The site to be covered on the mRNA interferase HigB from Thermodesulfobacteriota mixes two kinds of chemistry. Valine, isoleucine and phenylalanine side chains lie along two helical stretches and the loop between them, interspersed with arginine, lysine, glutamate and glutamine. A binder has to shield the nonpolar groups from water without paying too much for desolvating their polar neighbours.

Target sequence: MVVNVISTKTLNAYRNCYPEADQALRTWLVIMKKSNFKHFSELKQIFGSADLITNDVIVFNIKGNHFRLIVNIDFLRQSAYVKWFGRHKDYNKINPSEVKHEYPPC

Starting minibinder, 83 residues: NRPMTKAEKKEAKKFKKKASKKFDKLSKKLEKFDDPSDKLFLKRIRKLFKAAAGADQLEDIKLVQTALVDQVQARVEKQLALQ

Here is the predicted structure of the unmutated complex.
């Protein structure tokens, strides 16, 4: 069973908004869709800089330290819900555990 | 989400063969350090590497298999630096 990435429309909008992150976000998406991570420790083996925030919110580093991707992941149901994407400086202004699904500002 | 052309399928086969040789060589190098965390990593990344070969688009095969080879390379370099 593979991860069902929800809100790919939003992710594609982020790829258009941040063209320098386009390939990195595509790579992330394909890896997630081909993966069956049973829990965070398995995900962290592939995404070594990923952080588990409160509950089931995970923050990924995209294109090194330039960008952050906030995803709600349900490991039992194998679903991933993209909540927010942006530059590191914008990430510092938000609480990743409280962010709601956000469409890109551009 | 169109099917790959005959030319793209030929290029994908060539790319996958080359990428698999590099991936296997680096994986064997990493195994020689006999580190349990590397063994868990390799188990996971091998499955992903094979799954990436089945992607629908040539660009996706190239992007993901290249990224996974680079991850194994980076782990080898980290182990060499610890010696």

Binder helix 2 lays R44, I45, L48 and A51 against the target between I31 and I46, while helix 3 brings D60, L63 and V64 to the target helix running from Q23 to I31. All structures and outcomes here are computed predictions, with no assay behind them. Each variant is compared with the parent, meaning the best design so far.

## Variant 1: L48K and E59Y

With L48K and E59Y introduced, predicted affinity falls sharply. L48 sits among target I31, K34, S35 and I46, whereas E59 only grazes target Q23. The variant cannot be placed reliably. Burying a charge between isoleucines is a plausible cause, but the two changes are not separated.

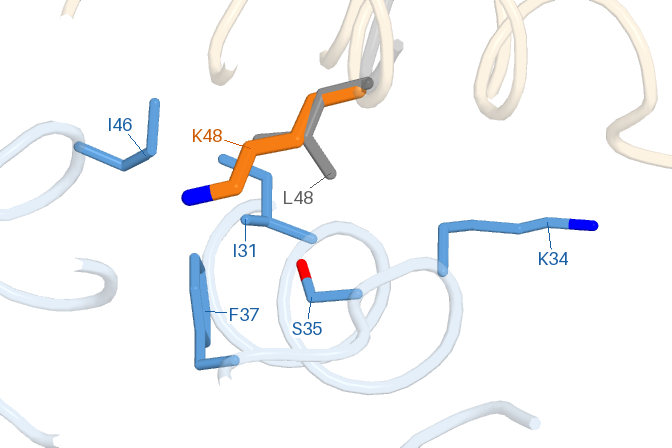
L48K laid onto the parent's pose, with the old side chain gray, the new one orange, and target I31, K34, S35, F37 and I46 blue. In every panel, a dashed line is a polar contact in that particular model; the text goes by what most predictions agree on, which may be fewer bonds.

## Variant 2: F41L and D60M

F41L with D60M is likely to be very detrimental to binding. In the parent, F41 makes a backbone hydrogen bond to target Q45, and D60 forms a salt bridge with target R26 while resting on V30. Methionine cannot keep that ion pair, but without a dependable pose either change could be responsible.

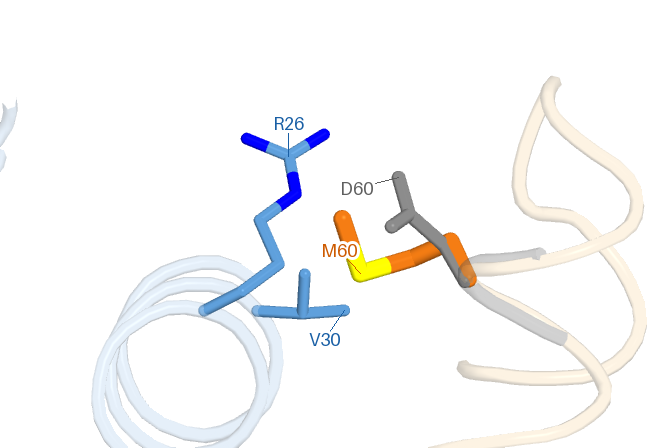
D60M laid onto the parent's pose, beside target R26 and V30.

## Variant 3: R75G

In the model, R75G leaves the binder much worse at binding. R75 only brushes target Q45, so its contacts do not explain why a well-defined complex disappears. Glycine is a poor helix former and may destabilize this part of helix 3.

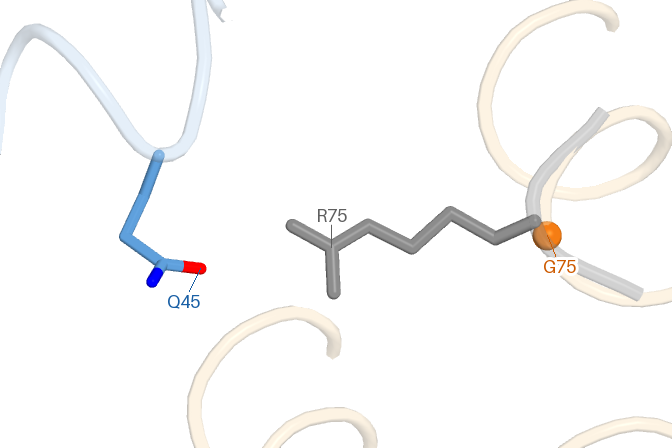
R75G near target Q45.

## Variant 4: A51Y

A51Y likely makes a far poorer binder than the parent. The alanine methyl on helix 2 lies directly against target K34, and the tyrosine variant finds no convincing pose. The helix probably passes too close here to admit a ring.

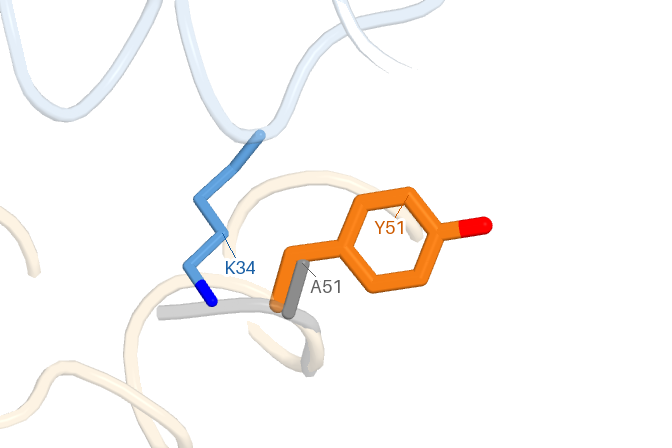
A51Y opposite target K34.

## Variant 5: D60I

The likely effect of D60I is that binding gets neither stronger nor weaker. Position 60 trades its salt bridge to target R26 and contact with V30 for packing against T27 and I31. The binder shifts, gaining hydrogen bonds to target Q23 and the K34 backbone while losing some helix 2 contacts. Gains and losses may cancel, and the parent stays.

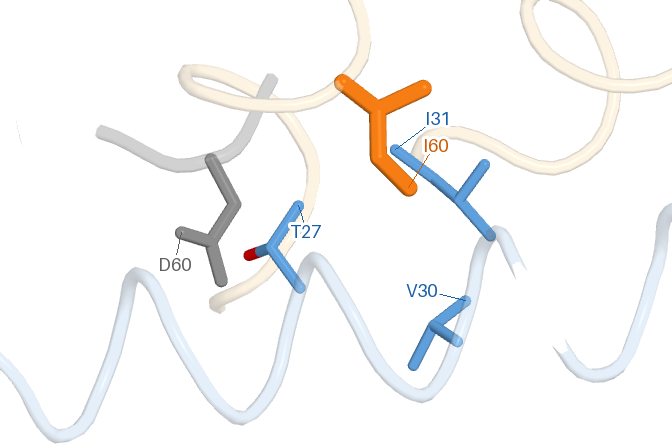
D60I with target T27, V30 and I31, the old binder laid onto the new pose.

## Variant 6: L48I

L48I registers as a predicted gain in affinity. Leucine touches target I31, K34, S35 and I46; isoleucine keeps I46 and exchanges the others for F37. Binder F41 also loses its hydrogen bond to target Q45. Branching closer to the backbone seems to suit the nonpolar patch at target F37 and I46, even with fewer neighbours. L48I is carried forward.

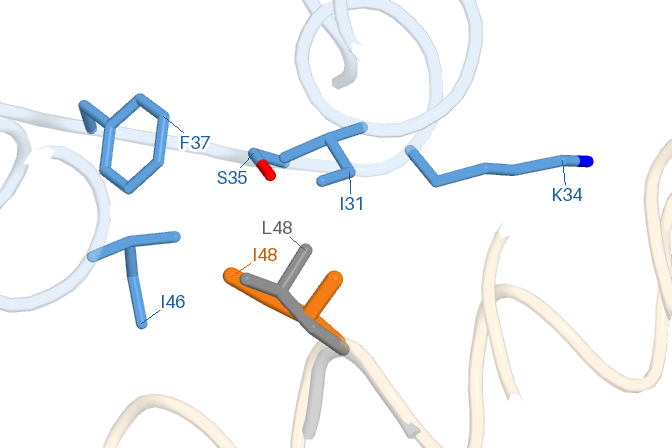
L48I among target I31, K34, S35, F37 and I46.

## Variant 7: A55Q and Q71V

With A55Q and Q71V in place, computed affinity drops steeply. In the binder's loop, A55 scarcely reaches target K34, whereas glutamine lies against V30. Position 71 only skims target I46 before and after. Contacts appear with target Q45 and N36, while binder V64 leaves target I31. None of this clearly explains so large a loss.

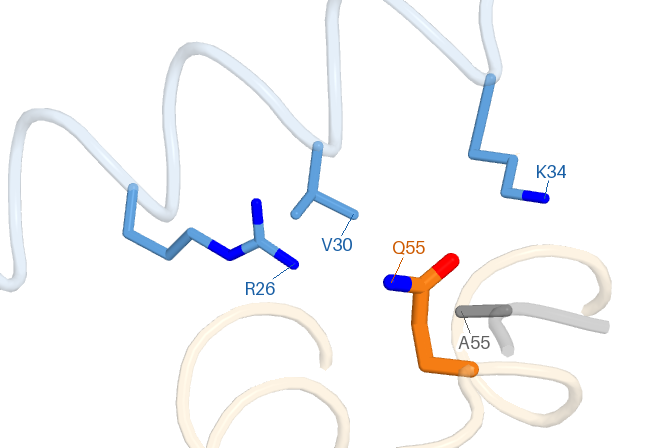
A55Q near target R26, V30 and K34.

## Variant 8: V64A

Relative to the parent, V64A is likely to be strongly beneficial. Valine on helix 3 contacts target V30 and I31, and alanine keeps only V30. However, binder L68 now takes up target I31, and binder I48 adds target S35. Trimming the side chain probably lets the helices seat better, and alanine also favors helix formation. This becomes the parent.

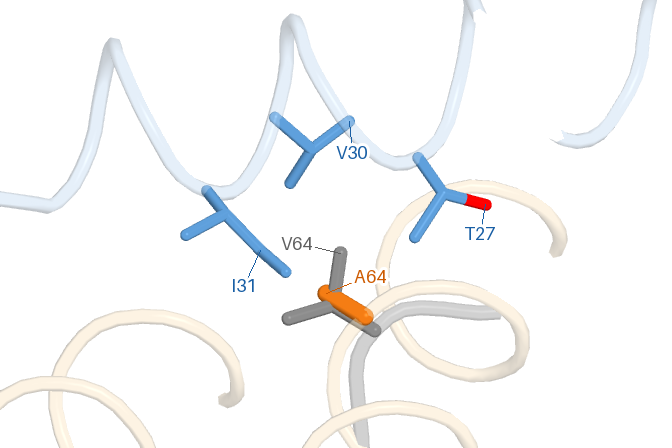
V64A facing target T27, V30 and I31.

## Variant 9: A55E

As modelled, A55E appears to leave the binder worse at binding. Alanine hardly meets target V30 and K34; glutamate lies against both and forms a salt bridge with K34, while binder E59 pairs with target R26. The added contacts do not explain the loss, though exposed ion pairs often fail to repay the cost of desolvating and ordering them.

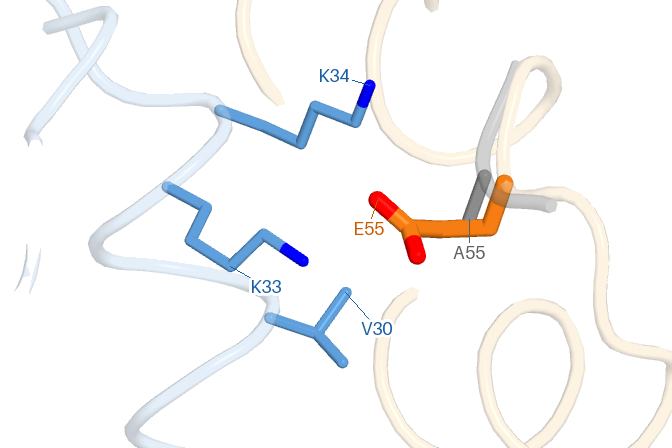
A55E beside target V30, K33 and K34.

## Variant 10: A51I

A51I gives what is likely a much poorer binder. Isoleucine retains target K34 and adds I31, but the binder moves. Despite some new contacts, binder R44 loses its salt bridge to target E42, and binder I45 comes off target I46. The extra bulk seems to lever helix 2 out of position.

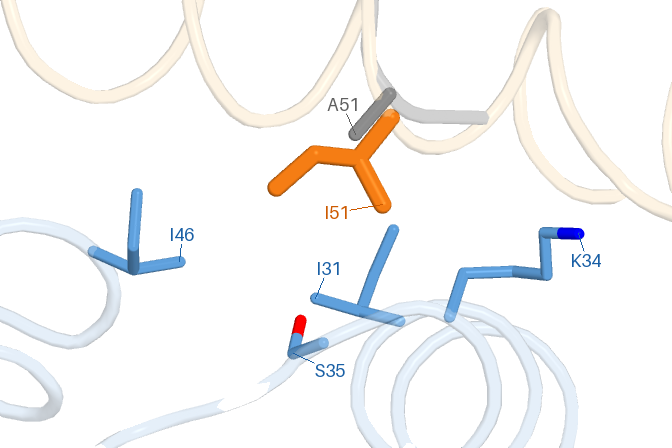
A51I with target I31, K34, S35 and I46, the old binder laid onto the new pose.

## Variant 11: R44H and R75V

The expected effect of R44H with R75V is weaker binding. R44 stretches across target F37, E42 and I46 and pairs with the E42 carboxylate; histidine merely rests against E42. Valine at 75 gives up a marginal contact with target Q45. Reduced cover of the nonpolar patch could matter, as could valine's modest helix propensity.

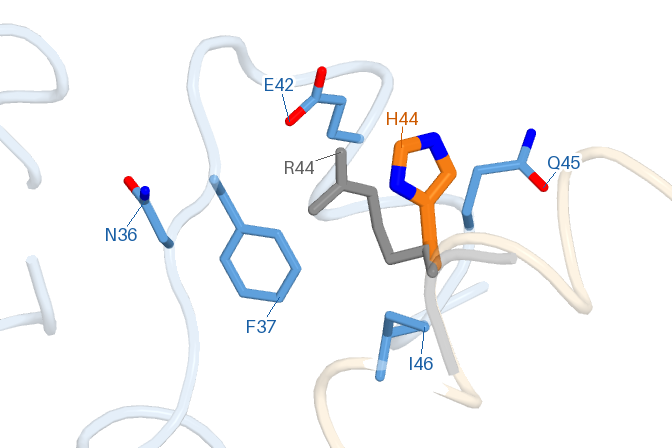
R44H with target N36, F37, E42, Q45 and I46.

## Variant 12: I45L and A51D

For I45L with A51D, the prediction points to a large affinity loss. In the parent, I45 meets target I46 and A51 meets target K34; the variant has no trustworthy placement. Aspartate might seem a natural partner for lysine, but the result fits crowding at 51. I45L may also contribute.

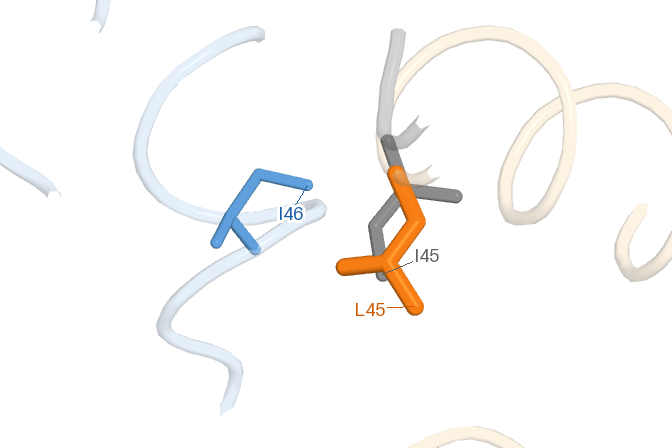
I45L next to target I46.

## Variant 13: E59W

On introducing E59W, predicted affinity falls a long way. E59 on helix 3 lies along target R26 in this parent, and tryptophan hardly engages that arginine. The change probably sacrifices a favorable charge near R26 without finding a place to bury the indole.

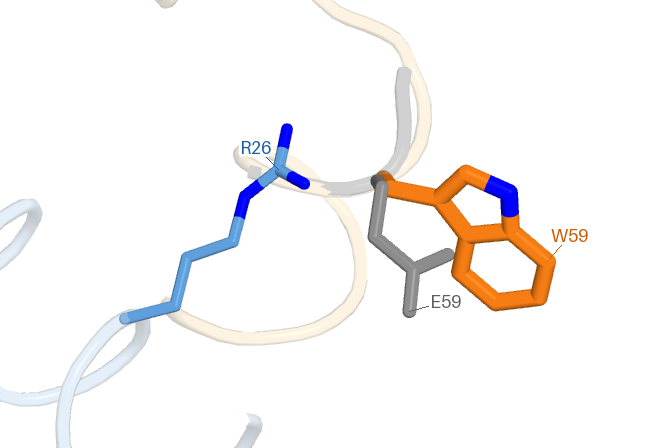
E59W beside target R26.

## Variant 14: A51E

A51E is likely to be severely detrimental to binding. The close contact between alanine and target K34 gives way to a complex too uncertain to interpret. Here the acidic residue is tested alone, which suggests that complementary charge cannot compensate for extra size.

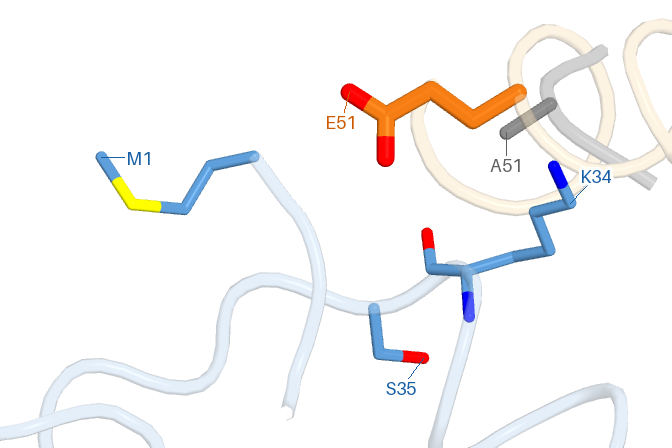
A51E with target M1, K34 and S35.

## Variant 15: R44I and Q71I

In the model, R44I with Q71I appears to improve binding. I44 gives up the salt bridge but still covers target F37, E42 and I46, and adds Q45. I71 loses the hydrogen bond that glutamine makes to the target I46 backbone in this parent, along with most of its packing. Elsewhere, binder F41 and R75 engage target Q45, and binder L63 reaches target T27.

A compact nonpolar group at 44 may cover this patch more cheaply than arginine does, although neither change is tested alone. Both are carried forward.

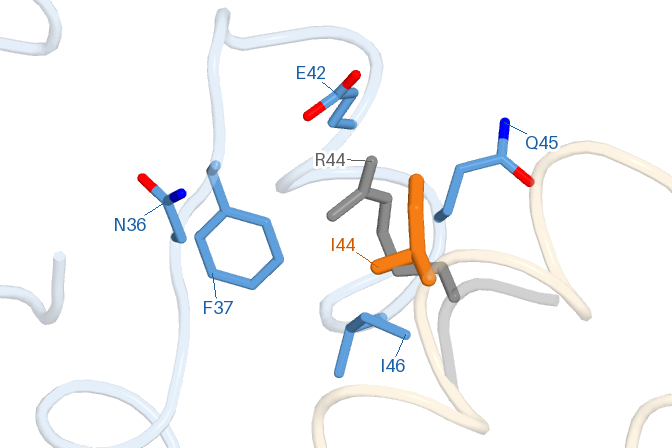
R44I with target N36, F37, E42, Q45 and I46.

## Variant 16: I48Y

I48Y likely yields a poorer binder than the parent. Tyrosine keeps target S35, F37 and I46 and adds hydrogen bonds to N36, E42 and the F37 backbone. Other contacts form too, but binder L40, I44 and A51 lose target Q45, F37 and K34, respectively. The ring seems to gain its polar contacts at the expense of its neighbours' packing.

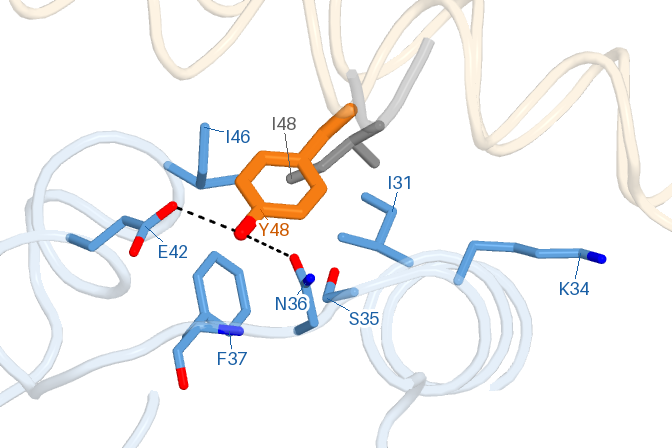
I48Y amid target residues including S35, N36, F37, E42 and I46.

## Variant 17: F41Y and L63W

The likely result of F41Y with L63W is that binding weakens. Y41 keeps target Q45 but loses I46, and W63 keeps target Q23 and R26 but loses T27. Binder L40 and I44 also leave target Q45, and binder E59 leaves target R26. Either larger side chain could be holding the surfaces apart.

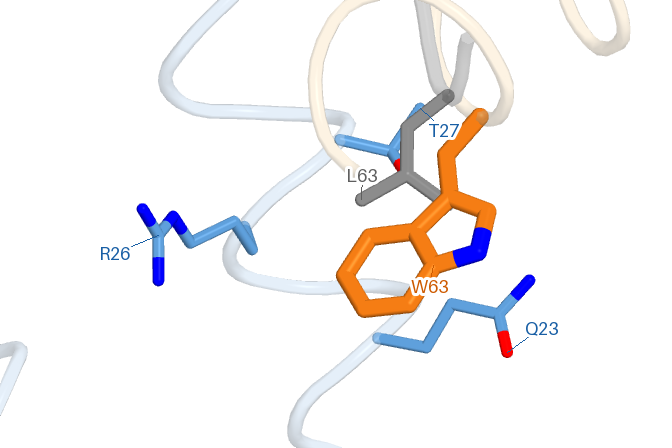
L63W facing target Q23, R26 and T27.

## Variant 18: A51E and D60I

A51E with D60I comes out as a large predicted loss of affinity. The parent uses A51 against target K34 and D60 against target R26 and V30; the variant has no credible pose. In earlier parents D60I alone is neutral and A51E alone is very damaging, so the glutamate is the likelier cause.

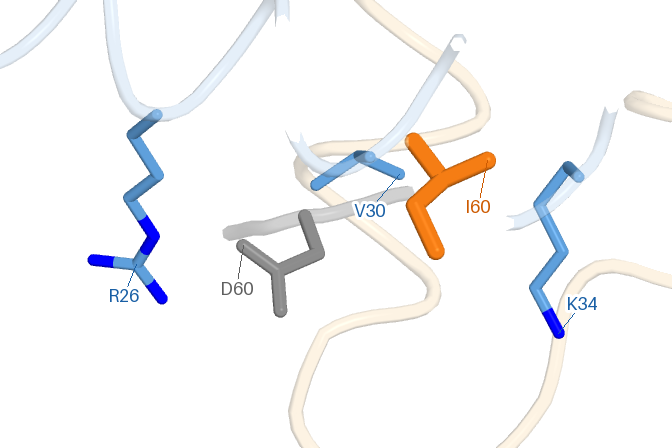
D60I laid onto the parent's pose, with target R26, V30 and K34.

## Variant 19: G54L and I71Q

With G54L and I71Q introduced, predicted affinity holds about steady. Position 54 only grazes target K34 with either residue. The restored Q71 again packs against target I46 and bonds to its backbone. Binder F41 regains its hydrogen bond to target Q45, while binder L63 loses target T27. This hints that R44I matters more than Q71I in the earlier pair, though G54L clouds the comparison. The parent is kept.

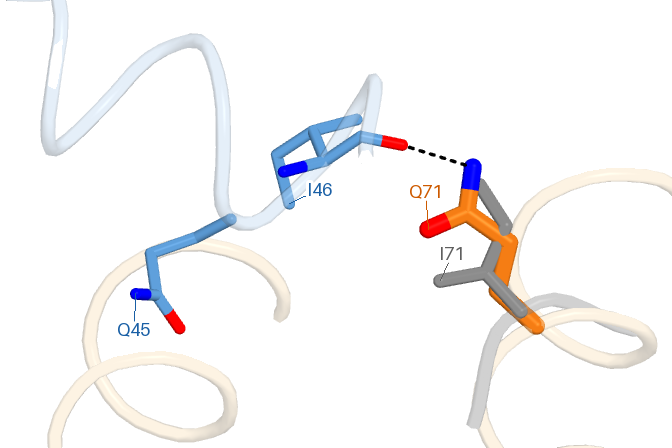
I71Q beside target Q45 and I46.

## What the predictions favor

The best design is variant 15, which carries R44I, L48I, V64A and Q71I and is predicted to bind far better than the start.

Its sequence: NRPMTKAEKKEAKKFKKKASKKFDKLSKKLEKFDDPSDKLFLKIIRKIFKAAAGADQLEDIKLAQTALVDIVQARVEKQLALQ

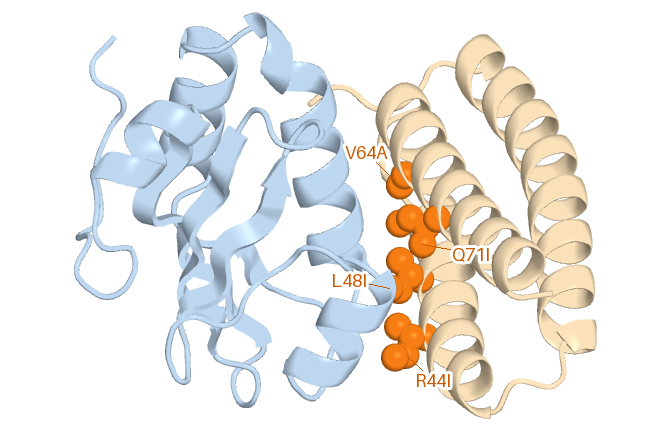
The final complex, with the target pale blue, the binder pale orange and side chains that differ from the start as orange spheres.

On binder helix 2, the predictions favor medium-sized aliphatic side chains over target F37 and I46. I44 and I48 reach both, I45 and F41 add to the cover of target I46, and L40 lies against target Q45. Binder position 51, facing target K34, is best left as alanine, since every variant with a larger residue there fares far worse.

On helix 3, they favor alanine at 64 against target V30, with L68 covering target I31 and L63 spanning target Q23, R26 and T27. Binder E59 and D60 suit target R26, although the D60 salt bridge appears replaceable in the starting design. Position 71 seems to accept glutamine or isoleucine, and R75, hydrogen-bonded to target Q45, is worth keeping.

The predictions argue against tyrosine and probably lysine at binder position 48, long polar side chains at 55, tryptophan at 59 and glycine at 75. Added hydrogen bonds or salt bridges do not by themselves improve modelled binding. What this surface appears to reward is compact nonpolar side chains that let both helices lie close against it.